# Swapping side chains on a minibinder for a Holliday junction resolvase

An arginine near the end of a helix marks this site on the target, a Holliday junction resolvase (possibly a single domain of it). All structures and binding outcomes here came from computation, and none was measured.

Target: MKRSFNRDEFVGSLDSRQKGARYERELARKFRAEGYDARRGQQYCGANGDADVVGLPGIHVEAKRVDRLQLQNAMDQAVRDARPGELPAVFHRKNNCKTLVTMRIDDWFKIYREWEAGNEVD

Starting binder, 63 residues: MTKREKFLLRQIAATTENFFSLVRASQELFEAGDLEESIDLAEGAVAVKRVLNDFKAEYKALQ

Structure prediction before any mutation:
């Protein structure tokens, strides 16, 4: 059975994929500015095939560029896709907003305790 | 050695590896004709080198 070509659906699909790809490049550039060898997962994905951006040791990155984020669903996806030992993290941005990072609270504390332990307190 | 000094040495080593990895990837993309991505990764290597230099400067200041 052949379906009729729907121009609006096709154009919408292209725009959404391009927006997502642009965001992944933005994140990879931000991570590189922080000193990491970070790249988009689709271009350099081998053993880490499901991560949207690779190169943050120990972190599974899910990247979401949407105005109405279903955050729990995105977090569940990140948890499913993370490799053993990786902390799943959702990096997400709305139009005209800065990127936010969401993690499960227990995973966040793993990072926080290391940061706290590494600081010299007066 | 302090915790800060150990951290800095680890970051210097890791950031050095990250720098050279980006340089190699940029060169491979250049040879493959993907010039836009090659340039993007080269700019990434410059950014990583600045972070590396900052870690080295801090480590030296603690000596």

That arginine, Arg32, began in contact with binder Leu22, Asp40 and Val48, and Asp40 formed salt bridges with both it and target Arg29. On the binder's first helix, Asn18 and Ser21 hydrogen-bonded to the target's loop from Gly35 to Arg39. On the second, Val51 rested against target Glu34 and Gly35.

## Mutant 1

Basically, Asn18→Arg + Glu37→Arg pushed predicted binding far below the start, leaving no reliable pose. Binder Asn18 had hydrogen-bonded to the target's Gly35 backbone and lain against Tyr36 and Asp37, while binder Glu37 only grazed target Gln43. Arginine may have been too long at 18, or unwelcome at 37 facing an arginine-rich site.

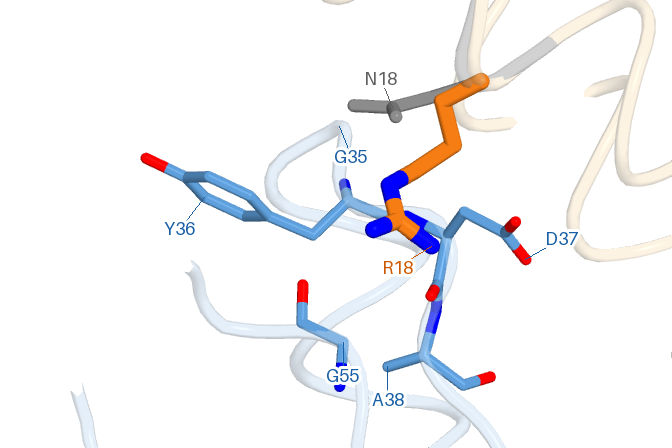
Asn18→Arg overlaid on the earlier pose near target Gly35, Tyr36 and Asp37, with the old side chain gray, the new orange and the target blue. Throughout, dashed lines are the polar contacts of just the one model drawn; the text counts only contacts that most of the models share.

## Mutant 2

With Thr2→Ser + Ala25→His engineered in, the target found the binder a tighter partner in the model. Binder position 2 made no lasting contact either way. His25 brushed target Asp37 and Arg39, where alanine had brushed only Arg39, and binder Ser21 lost its hydrogen bond to Arg39. These contacts did not explain the gain, but both swaps were carried forward.

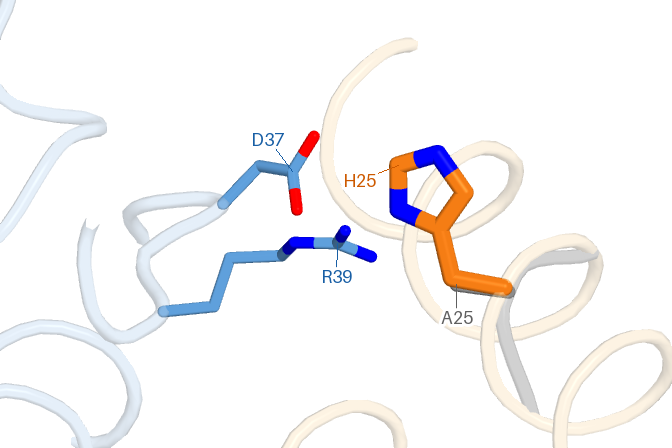
Ala25→His beside target Asp37 and Arg39.

## Mutant 3

Once Phe7→Tyr + Phe30→Lys was adopted, the binder was predicted to bind more tightly, and this became the best design so far. Neither position held the target before or after. Elsewhere, binder Lys3 gained a backbone hydrogen bond to target Asp122, and binder Asp40 stopped packing against target Arg29. Any benefit was presumably indirect, perhaps from a more polar binder surface.

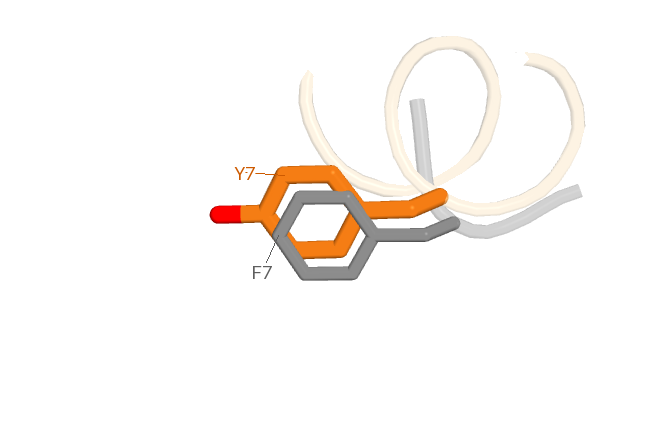
Phe7→Tyr, with no target residue near enough to draw.

## Mutant 4

Binding was modelled for Lys3→Arg + Ala47→Met, which neither helped nor hurt appreciably and was not kept. Binder Arg3 retained lysine's hydrogen bond to the target's Ala117 backbone but lost its Glu120 salt bridge and Asp122 contacts. Binder Met47 settled against target Ala33, which alanine had only skimmed, and Asp40 regained its packing on target Arg29. Gains and losses may have cancelled.

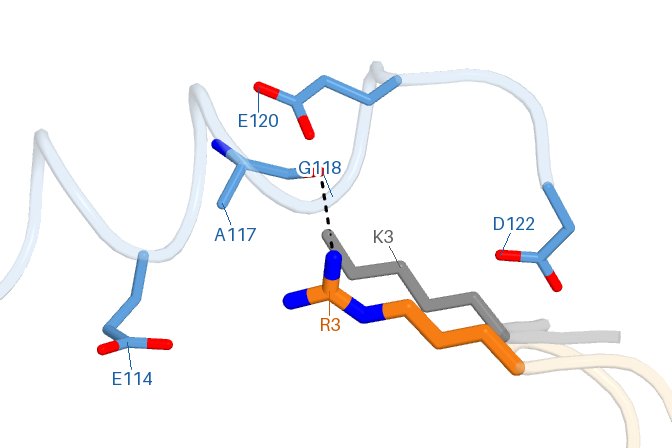
Lys3→Arg near target Ala117, Glu120 and Asp122.

## Mutant 5

Ser21→Gly + Leu41→Phe pushed predicted binding downward. Without its hydroxyl, binder position 21 lost the hydrogen bond to target Asp37. Binder Phe41 lay against target Arg32 as well as leucine's partner Arg39, but that evidently did not compensate. Glycine may also have loosened the helix.

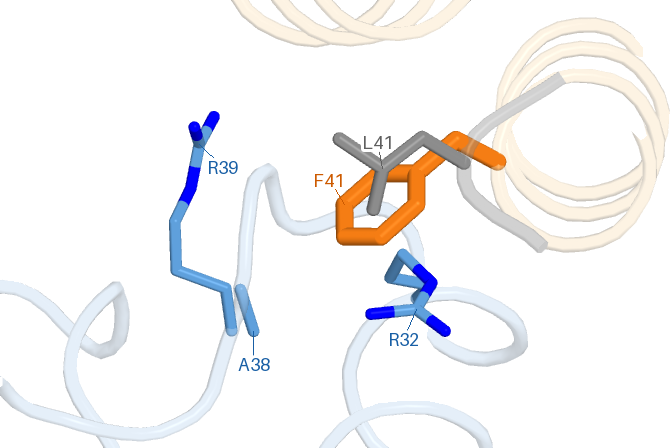
Leu41→Phe beside target Arg32 and Arg39.

## Mutant 6

Gly44→Tyr + Val51→His made the binder a far looser predicted partner, with no dependable placement. Binder Gly44 had sat just touching target Arg32, probably leaving little room for a ring. Histidine also replaced the compact valine that had fitted against target Glu34 and Gly35, so either swap could have been responsible.

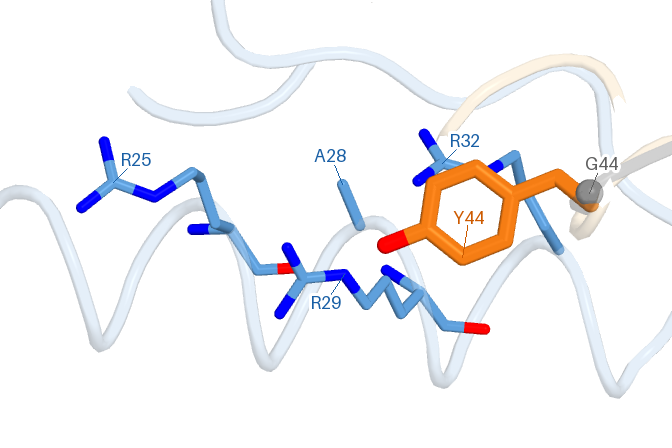
Gly44→Tyr overlaid on the earlier pose near target Arg29 and Arg32.

## Mutant 7

Given Asn18→Trp + Val51→Ile, the binder was expected to bind far more loosely, and its position became uncertain. Tryptophan put a large ring where asparagine's small amide had met the target's Gly35 backbone. Isoleucine added only one carbon, though against that same stretch of backbone even this might have mattered.

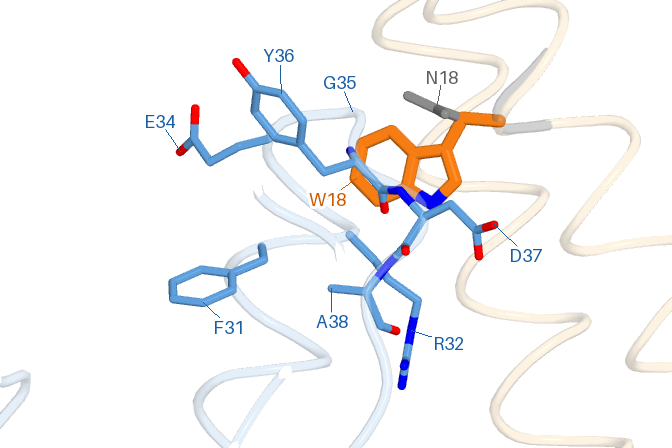
Asn18→Trp overlaid on the earlier pose near target Gly35, Tyr36 and Asp37.

## Mutant 8

Binding was computed for Glu37→His + Gly44→Trp, which hurt badly and yielded no convincing complex. In the best design so far, binder Glu37 had hydrogen-bonded to target Gln43. Losing that may have contributed, but I suspected crowding of target Arg32, since both rings tried at binder position 44 had accompanied a lost pose.

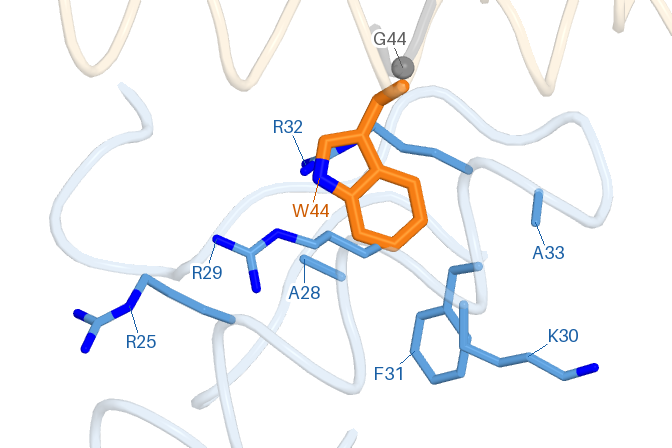
Gly44→Trp overlaid on the earlier pose near target Arg29, Arg32 and Ala33.

## Mutant 9

Basically, Ser2→Thr + Arg4→Lys + Glu17→Lys + His25→Ala pushed predicted binding upward, and all four were carried forward. Binder His25 had by then been hydrogen-bonding to and packing against target Arg39. Alanine gave this up, and binder Ser21 recovered its own bond to Arg39, suggesting that the two had competed. Binder positions 2 and 4 lost faint contacts with target Asp122, Lys3 lost its backbone bond there, and position 17 stayed unengaged. No single swap could be credited.

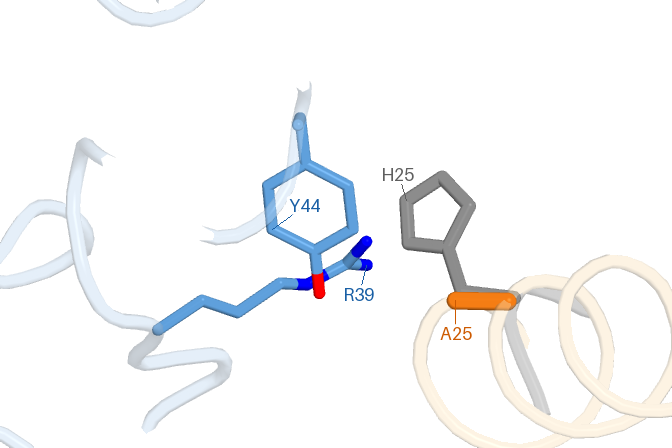
His25→Ala near target Arg39 and Tyr44.

## Mutant 10

With Leu22→Gly + Asp40→Gln + Leu41→Ile + Gly44→Trp built in, the model gave the target a much looser partner that it could not place reliably. All four binder positions had bordered target Arg32. Glycine removed leucine's packing surface, glutamine removed the charge that paired with target Arg29 and Arg32, and tryptophan again added bulk. The mild change at 41 could not be judged separately.

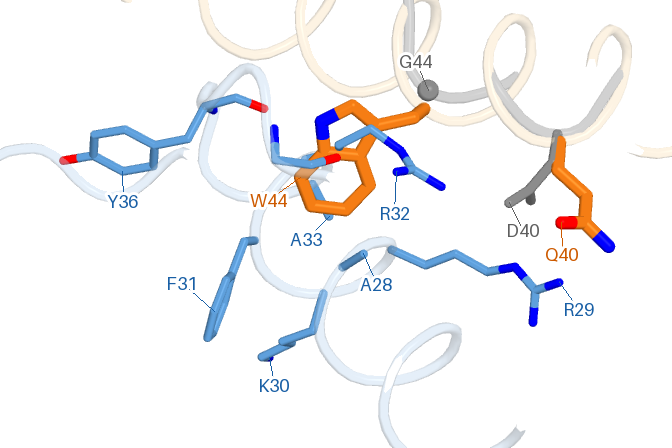
Asp40→Gln and Gly44→Trp overlaid on the earlier pose near target Arg29 and Arg32.

## Mutant 11

Once Asn18→Ser + Val51→Ile was introduced, predicted binding was far weaker, although the binder still docked. Binder Ser18 hydrogen-bonded to the target's backbone at Asp37 instead of Gly35 and lost contact with Tyr36. Ile51 kept valine's contacts with target Glu34 and Gly35. That pointed to position 18, without clearing the isoleucine.

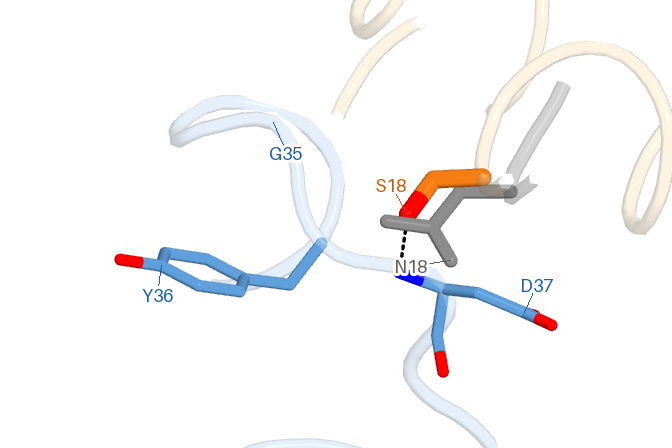
Asn18→Ser beside target Gly35, Tyr36 and Asp37.

## Mutant 12

Binding was modelled for Asp40→Phe + Val48→Ala, which hurt severely and left the pose in doubt. Phenylalanine could not replace the binder's salt bridges to target Arg29 and Arg32. Alanine shortened the side chain that had covered target Arg32 and Gly35, so charge pairing and packing probably suffered together.

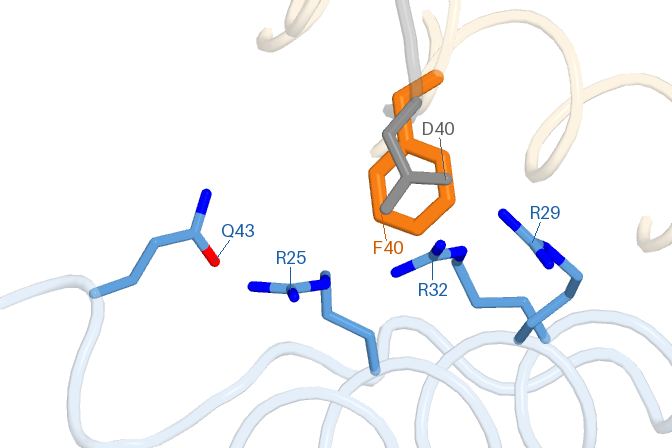
Asp40→Phe near target Arg29 and Arg32.

## Mutant 13

Ala25→Leu + Glu37→Val drove predicted binding sharply downward. Binder Leu25 pressed against target Arg39, which alanine had just reached, and binder Val37 grazed target Gln43, where glutamate no longer had a stable contact. Binder Lys3 even gained a salt bridge to target Glu120. The contacts did not account for so large a drop.

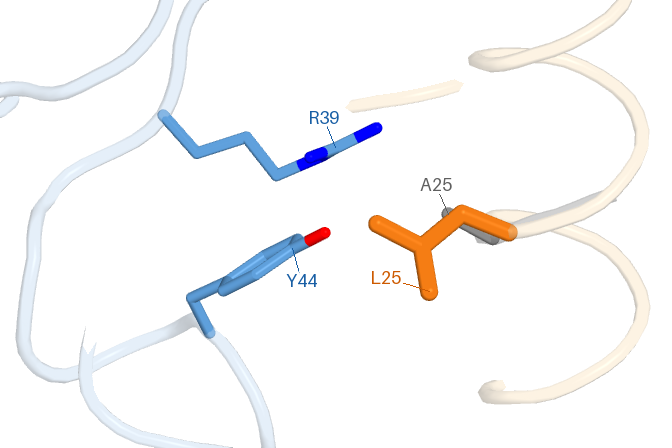
Ala25→Leu near target Arg39 and Tyr44.

## Mutant 14

Engineering in Asn18→Ala + Leu41→Asn made a far looser predicted partner, without a trustworthy pose. Alanine had no amide to offer the target's Gly35 backbone, whereas binder Leu41 had only skimmed target Arg32 and Arg39. Large and small replacements for Asn18 had now fared poorly alike, suggesting that its particular reach and hydrogen bonding mattered.

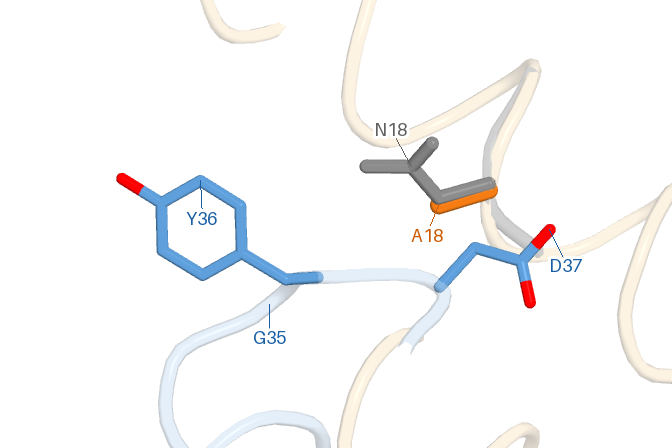
Asn18→Ala overlaid on the earlier pose near target Gly35, Tyr36 and Asp37.

## Mutant 15

Carrying Glu37→Gln + Ala47→Thr, the binder was predicted to hold the target more loosely. Yet binder Gln37 gained a hydrogen bond to target Gln43, Thr47 packed more fully than alanine against target Ala33, and binder Leu41 closed on target Arg39. These contacts left the decline unexplained, though losing a negative charge near a basic site may have contributed.

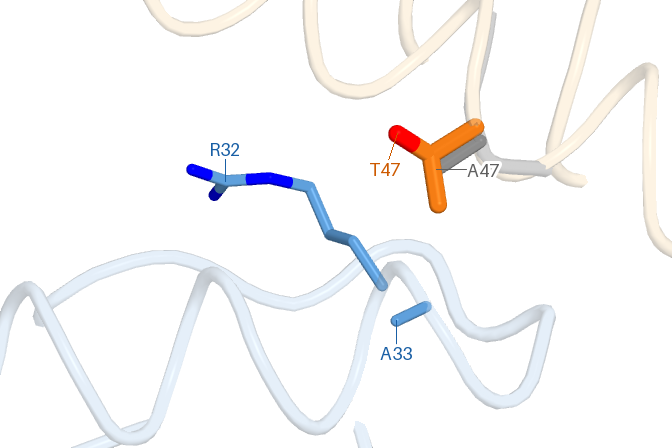
Ala47→Thr beside target Arg32 and Ala33.

## Mutant 16

Binding was computed for Ser21→Gly + Leu22→Arg + Leu41→Pro + Ala47→Arg, which hurt greatly and gave no credible docking. Glycine removed the binder hydroxyl that had bonded to target Asp37 and Arg39. Arginines replaced both the leucine lying against target Arg32 and an alanine near it, probably bringing repulsion, while proline may have disrupted the binder's second helix.

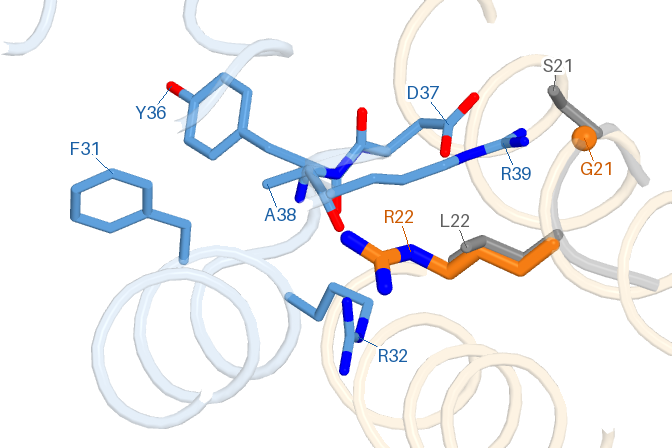
Leu22→Arg and Ser21→Gly overlaid on the earlier pose near target Arg32, Asp37 and Arg39.

## What the target wanted

Mutant 9 was the best design overall, with a confidently modelled interface and far better predicted binding than the start. Its net changes were Arg4→Lys + Phe7→Tyr + Glu17→Lys + Phe30→Lys, none in steady contact with the target.

Final binder: MTKKEKYLLRQIAATTKNFFSLVRASQELKEAGDLEESIDLAEGAVAVKRVLNDFKAEYKALQ

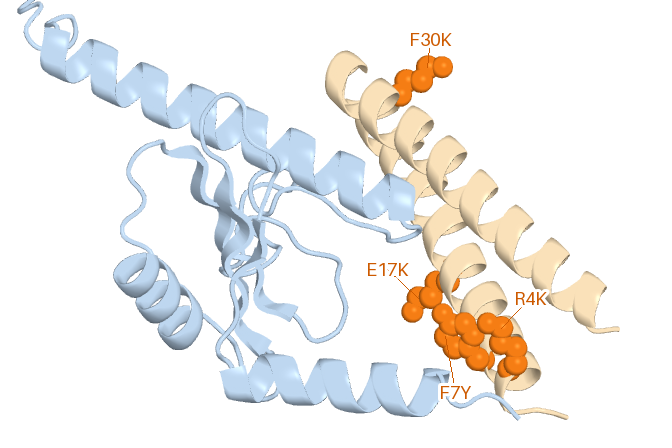
The final complex, with the target pale blue, the binder pale orange and the side chains that differ from the start as orange spheres.

The predictions favored keeping the original interface, although swaps always came in groups, so each position's role remains an inference. The binder's polar anchors were Asn18 for the target's Gly35 backbone, the Ser21 hydroxyl for target Asp37 and Arg39, and the Asp40 carboxylate for target Arg29 and Arg32. Moderate aliphatic side chains supplied the packing: binder Leu22 and Val48 against target Arg32, and Val51 against target Glu34 and Gly35.

The predictions also favored leaving binder Glu37 and Leu41 alone. They argued against rings at binder position 44, glycine or proline substitutions in the contacting helices, and extra positive charge facing the target's arginines.